Student: An aspartate sits right beside a phenylalanine in the helical part of this site. The target is an HTH merR-type domain-containing protein from Bacillota, possibly just one domain of it.

Target: MTISEVSTKFDLSQDTLRYYERIGLIPPVNRNKNGIREYTEEDCKWVDFIKCMRQSAGLPVEVLIEYVGLFQQGGPED

Starting nanobody: QVQLVESGGGLVQAGGSLRLSCAVSGRTSSISFVGWFRQAPGKEREFVAGIAWLIGFPYVADSAKGRFTISRDNAKNSVYLQMDSLKPEDTALYYCAAREPGSDYSFPSPAAYNYWGQGTQVTVSS

The predicted pose of the binder on its target:
Amino acid sequence: MTISEVSTKFDLSQDTLRYYERIGLIPPVNRNKNGIREYTEEDCKWVDFIKCMRQSAGLPVEVLIEYVGLFQQGGPED
Amino acid sequence: QVQLVESGGGLVQAGGSLRLSCAVSGRTSSISFVGWFRQAPGKEREFVAGIAWLIGFPYVADSAKGRFTISRDNAKNSVYLQMDSLKPEDTALYYCAAREPGSDYSFPSPAAYNYWGQGTQVTVSS
């Protein structure tokens, strides 16, 4: 999916999506041959998670950045 | 298509503990969250706890904080709700539910969830 399609699907501005990636709220999104962001199904699950925690649970950005970083290092146990 | 089967409900005295299980099967790669809801007679379904399917991040409702813990067993595709220090007001039918990414509804809302189990009864006597 393109950033425009993700923006529409999740009702998040493209600037918000770029910001989330820049500050580490979501993992880096791959670019295609033309340098355009290509969101995978896994990337969309990350966007859904962050939106839910920010909007519904009201969790601070700093807490979520730390958790994303921990996941990327070792992933979930079990 | 995702299927959810709850187990572990029962009768317990106040102060006791129960562990609920939710076995998740089918296309589990399509879900983003699993949540536990409960419904007491004459009341609306309320969110108890949820866990992000991909990363195992738990979230517990304020009413259950300090007493309930949610976890996931990736090998068994199962989610557990550990309920400690149970009170009579915890008596309810407990449902497991799963959501797909991109719902328009708020995460704690039942409407945000695409798949539901049949429920397991928890009864706490005084």

Tutor: Those are the target's D48 and F49, with numbering sequential along each chain. Every structure and binding effect here is a model's presumably reasonable guess, and none is measured. Each swap changes the nanobody, and each variant is compared with the parent, the best design so far.

Student: What about S32R/Y59K? In CDR1, S32 hydrogen-bonds to target D48; in CDR2, Y59 rests against A57.

Tutor: It is a poorer predicted binder, with no reliable pose. Even opposite an aspartate, arginine may be too long for the serine's place, though Y59K could also be responsible.

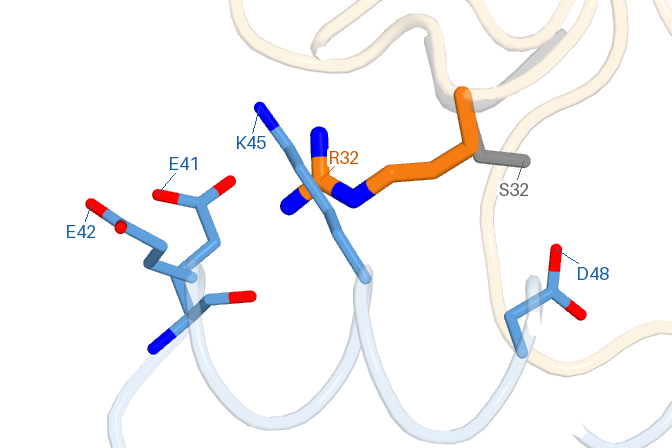
S32R overlaid on the parent's pose near target K45 and D48, with the old side chain gray, the new one orange and target residues blue. Only one of the repeated predictions is pictured each time, with dashes for its possible hydrogen bonds; some don't hold up in repeat predictions, and the text doesn't count them.

Student: And F33W/G102F? F33 lies against target F49, C52 and M53, while the backbone of G102, in CDR3, bonds to D48.

Tutor: Computed binding hardly moves. W33 keeps F49 and M53, and F102 trades the bond for packing against K9, F10 and C44. Gains and losses may cancel.

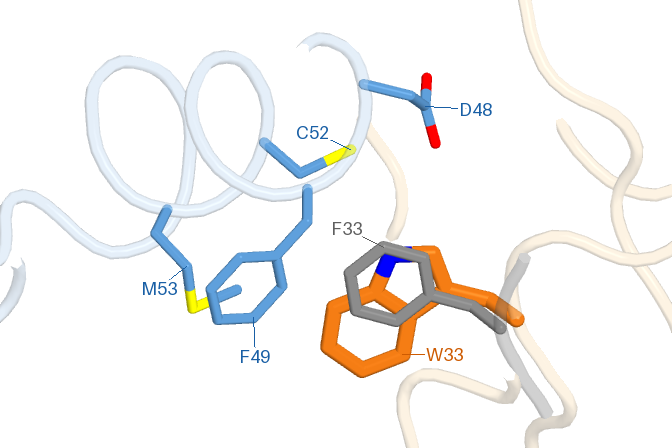
F33W beside target F49, C52 and M53.

Student: What if it's F33W/F57Y? F57 touches target F49, M53, L59 and Y67, and its backbone bonds to Y67.

Tutor: That is predicted to bind more tightly and becomes the parent. Both new rings cover F49 and M53, though Y57 loses L59 and the bond. Larger aromatics may fill this hydrophobic patch better, but neither swap is tested alone.

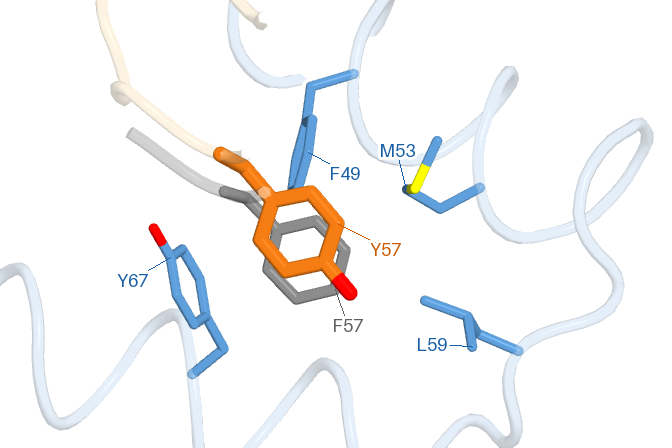
F57Y among target F49, M53, L59 and Y67.

Student: Next is I31Q/G102R. I31 only grazes target K45, and G102 has its bond to D48.

Tutor: By the model, it is much less likely to bind, and no clear pose emerges. A long cation at 102 may disturb the loop over D48, but the glutamine could contribute.

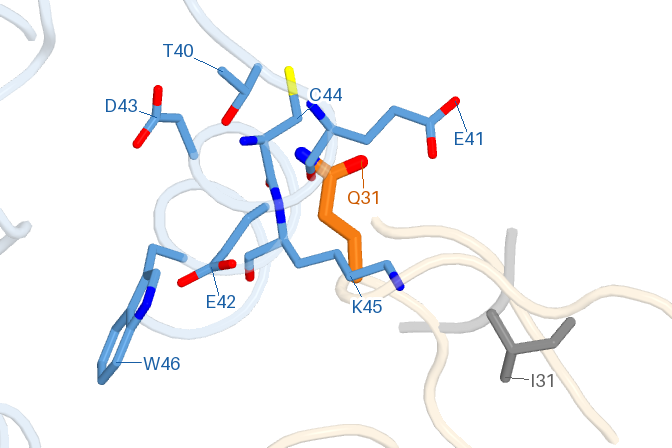
I31Q overlaid on the parent's pose near target E41, E42 and K45.

Student: How about W33A/S103T? W33 covers target F49, C52 and M53; S103 bonds to K9's backbone and touches F10 and D11.

Tutor: Computed binding goes down sharply, and the pose is uncertain. Alanine probably leaves a hole over the hydrophobic patch, while threonine's branch may crowd the backbone contact.

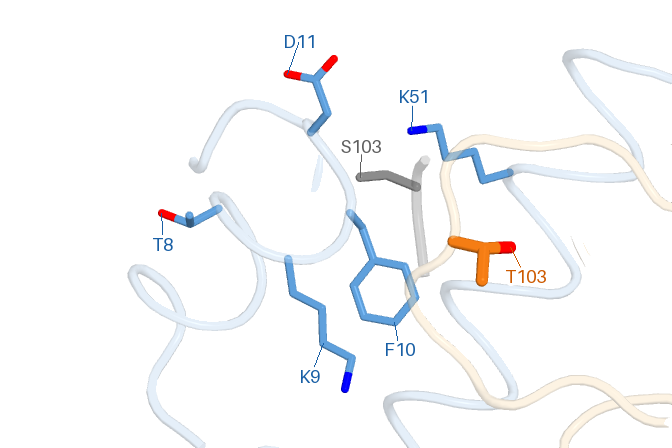
S103T near target K9, F10 and D11.

Student: Then I31Q/L54Y/S103R? I31 and S103 sit as before, and L54 leans on target E42 and K45.

Tutor: The combination is computed to be strongly unfavorable, without a dependable pose. I31Q recurs, and S103 again gives way to something bulkier, so either might be the cause.

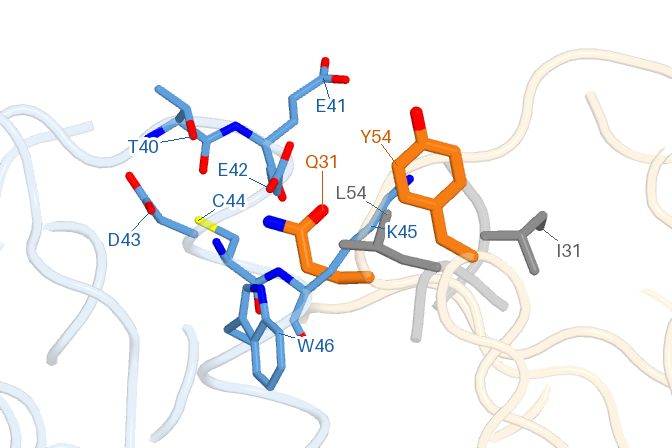
L54Y and I31Q overlaid on the parent's pose near target E42, K45 and W46.

Student: And L54Y/P101M? P101 sits against target F10, K45 and D48.

Tutor: This is a better predicted binder, and both swaps carry forward. Y54 adds F71, while M101 exchanges F10 for E41 and C44; W33 loses C52. The longer side chains plausibly cover more surface, and L54Y looks less suspect in the previous variant.

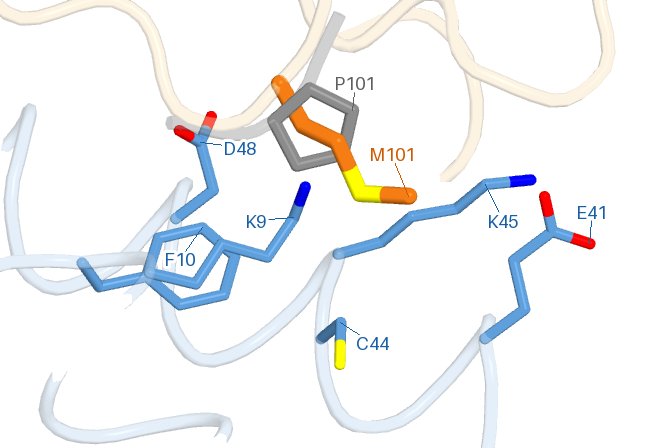
P101M near target F10, E41, C44, K45 and D48.

Student: What does I55W/Y105E do? I55 touches target W46 and F49 and bonds through its backbone to Y67. Y105 has no lasting contact.

Tutor: Predicted binding stays about level. W55 adds E42, K45 and F71, plus a bond to K45's backbone, while E105 makes no stable contact. But Y54 loses E42 and F71, and binder S29 loses its bond to K45, perhaps offsetting the gain.

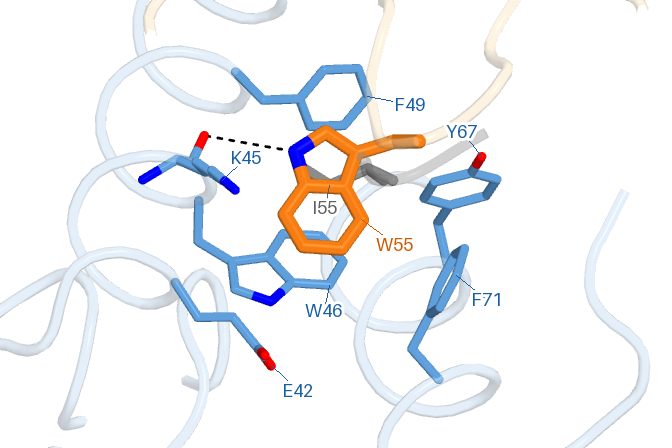
I55W beside target K45, W46, F49 and F71.

Student: Suppose it's I55W/G102S/S106R? I55 and G102 are placed as before, and S106 hydrogen-bonds to target S56.

Tutor: Computed binding goes up greatly, making this the parent. W55 makes the same trade, S102 keeps the D48 bond, and R106 merely brushes S56. S103 and Y105 now engage K51, so CDR3 may be better seated, though no single swap can take the credit.

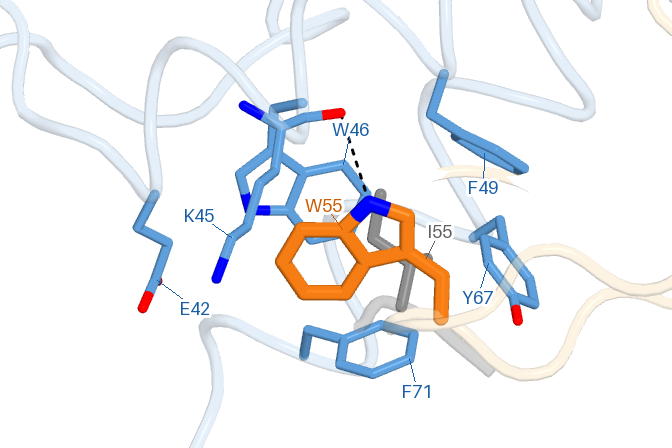
I55W among target E42, K45, W46, F49, Y67 and F71.

Student: Now W55L/S102R/Y105E? W55 spans target E42 to F71, S102 bonds to D48, and Y105 now lies along K51, C52, Q55 and S56.

Tutor: It is predicted to bind far more weakly. L55 gives up E42 and K45, R102 loses the bond, and E105 lifts away. Binder F107 also loses A57. Thinner contact from both loops probably explains it.

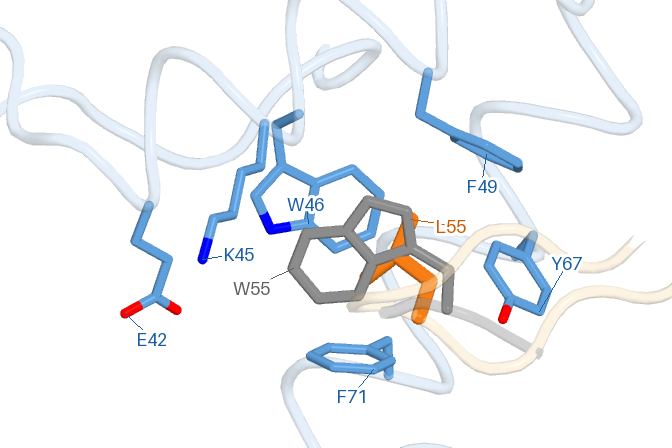
W55L near target K45, W46, F49 and F71.

Student: And W55E/Y105F/P108L? Besides those W55 and Y105 contacts, P108 just skims target S56.

Tutor: It is about as likely to bind, by the model. F105 keeps the tyrosine's contacts, and L108 stays marginal. E55 holds W46, F49 and Y67 and bonds to W46's backbone. Y54 picks up E42, W46 and F71, apparently compensating for the missing tryptophan.

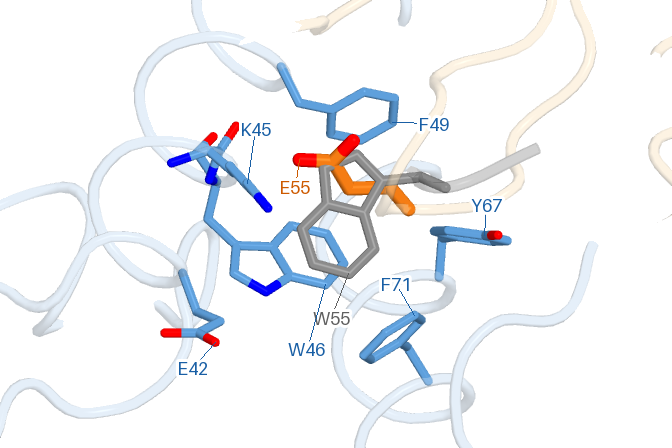
W55E near target W46, F49 and Y67.

Student: What of W55L/Y57F? W55 is as before, and Y57 in this parent touches target F49, M53, L59 and Y67.

Tutor: The pair is computed to be unfavorable. F57 keeps those neighbors, but L55 loses E42 and K45, including the backbone bond. Y54 and S29 regain contacts there, seemingly too little, though the missing hydroxyl at 57 may also matter.

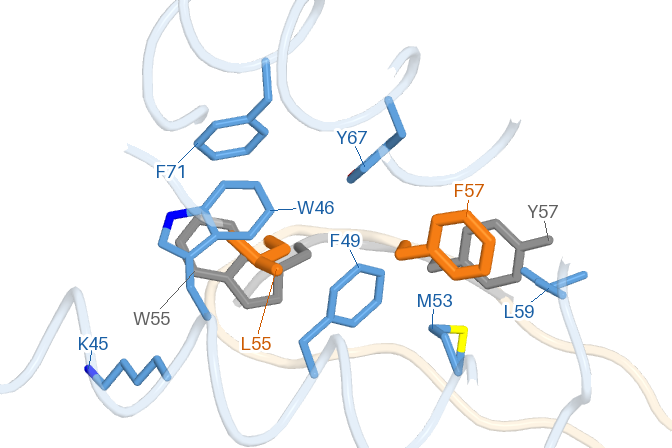
W55L and Y57F near target W46, F49, M53 and Y67.

Student: Then Y105E/A111Y? Y105 lies along target K51, C52, Q55 and S56, while A111 has no regular partner.

Tutor: It is a much poorer predicted binder. Neither new residue holds onto the target, and F107 loses A57. Losing the ring at 105 is the likelier cause; that swap may have mattered less earlier because the ring wasn't yet engaged.

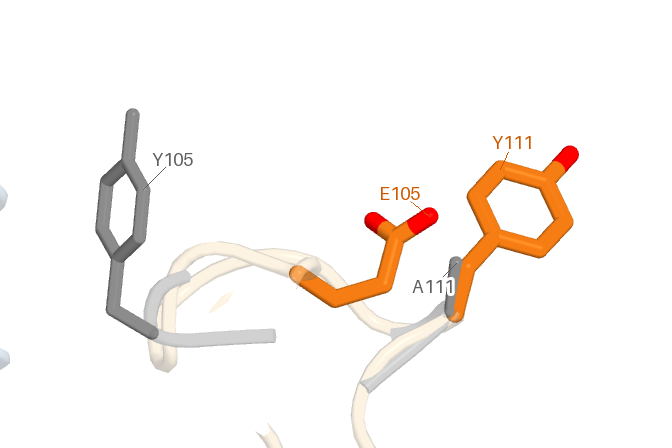
Y105E and A111Y, with the parent overlaid on the variant's pose and no target residue near enough to draw.

Student: How does S32N/Y57V/Y105L fare? It replaces a hydrogen-bond partner of target D48, a ring on F49 and M53, and the ring along K51.

Tutor: Computed binding goes down steeply, and the model can't settle on a pose. Smaller aliphatic side chains probably cover less than the rings, and asparagine may not fit at 32.

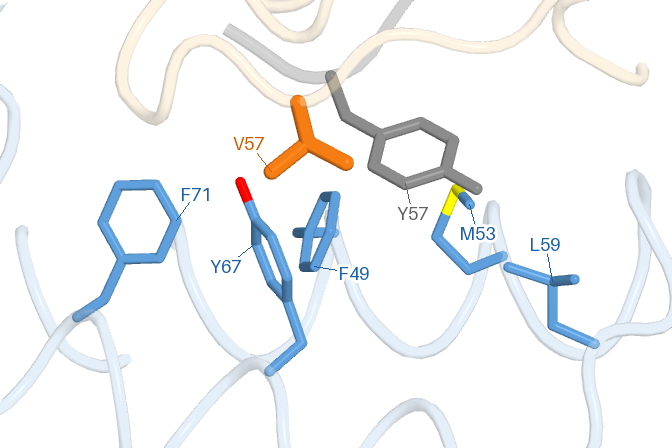
Y57V among target F49, M53, L59 and Y67.

Student: And Y105F/F107D? Next to Y105's patch, F107 covers target C52, M53, S56 and A57.

Tutor: It is far less likely to bind, by the model, and has no trustworthy pose. Since F105 was tolerated earlier, suspicion falls on F107D, which puts a charge against a largely nonpolar surface.

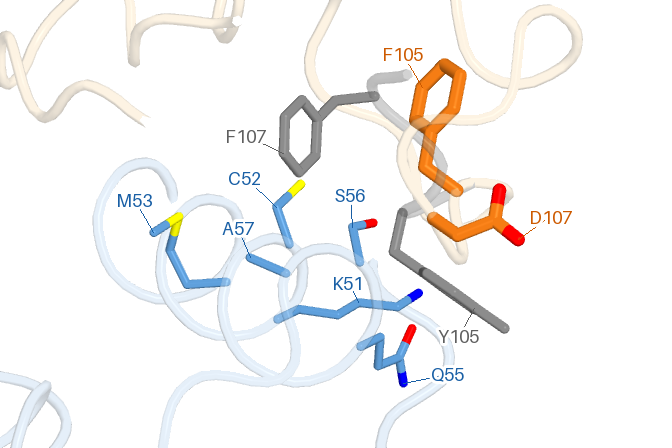
Y105F and F107D near target K51, C52, M53, S56 and A57.

Student: What about S32G/R99S? S32 hydrogen-bonds to target D48, and R99 forms a salt bridge with it.

Tutor: That is predicted to bind much more weakly, with no definite pose. Glycine has no hydroxyl and serine no charge, so the aspartate probably lacks the partners it needs when covered.

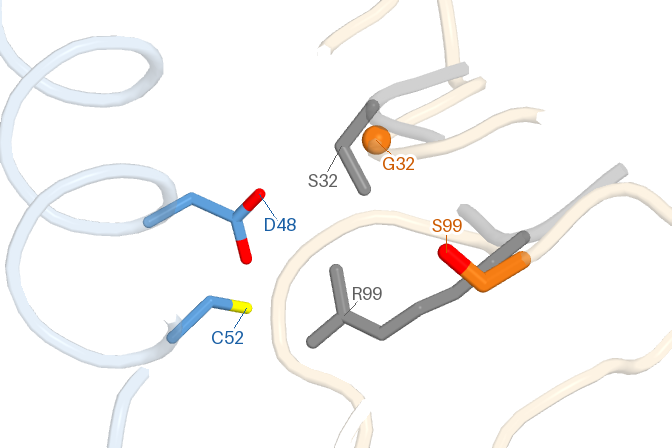
R99S and S32G near target D48 and C52.

Student: And Y54L/Y105D? Y54 rests on target K45, and Y105 on K51, C52, Q55 and S56.

Tutor: Computed binding goes down. L54 keeps K45, and D105 retains its neighbors while hydrogen-bonding to S56. However, W55 loses its bonds to K45 and Y67. The new polar contacts apparently don't repay that loss and the removal of both rings.

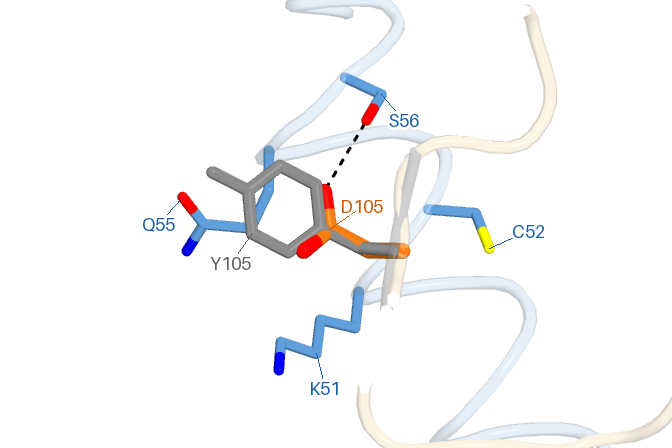
Y105D beside target K51, C52, Q55 and S56.

Student: Which design is best overall?

Tutor: The one carrying F33W/L54Y/I55W/F57Y/P101M/G102S/S106R. It is a far better predicted binder than the start, with a confidently modelled interface.

Final nanobody: QVQLVESGGGLVQAGGSLRLSCAVSGRTSSISWVGWFRQAPGKEREFVAGIAWYWGYPYVADSAKGRFTISRDNAKNSVYLQMDSLKPEDTALYYCAAREMSSDYRFPSPAAYNYWGQGTQVTVSS

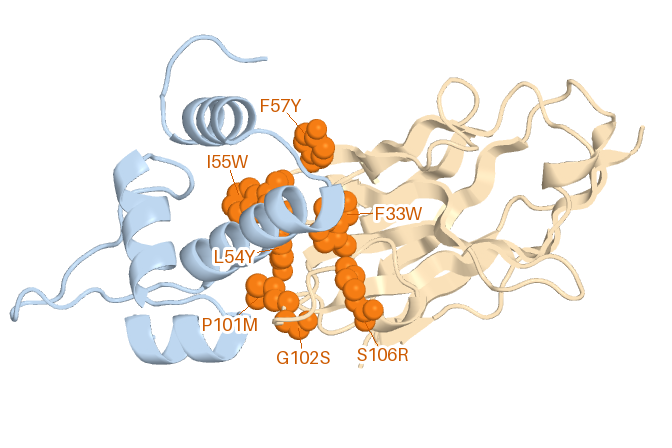
The final complex, with the target pale blue, the binder pale orange and side chains that differ from the start as orange spheres.

Student: So what does this target want?

Tutor: The predictions favor polar partners for target D48, surrounded by broad packing. Binder S32, R99 and the backbone at 102 satisfy the aspartate. Aromatics at 33 and 57 cover F49 and M53, F107 covers C52 through A57, and a ring at 105 lies along K51. Y54 and W55 cover K45 and the nearby aromatics, though glutamate at 55 can be accommodated. M101 reaches C44, and a small serine at 103 accompanies the backbone bond to K9.

Since swaps come in groups, the cautions are inferences too. The predictions argue against stripping D48's partners, placing arginine at 32, 102 or 103, shrinking the rings at 33 and 57, leucine at 55, and acids at 107 or an engaged 105.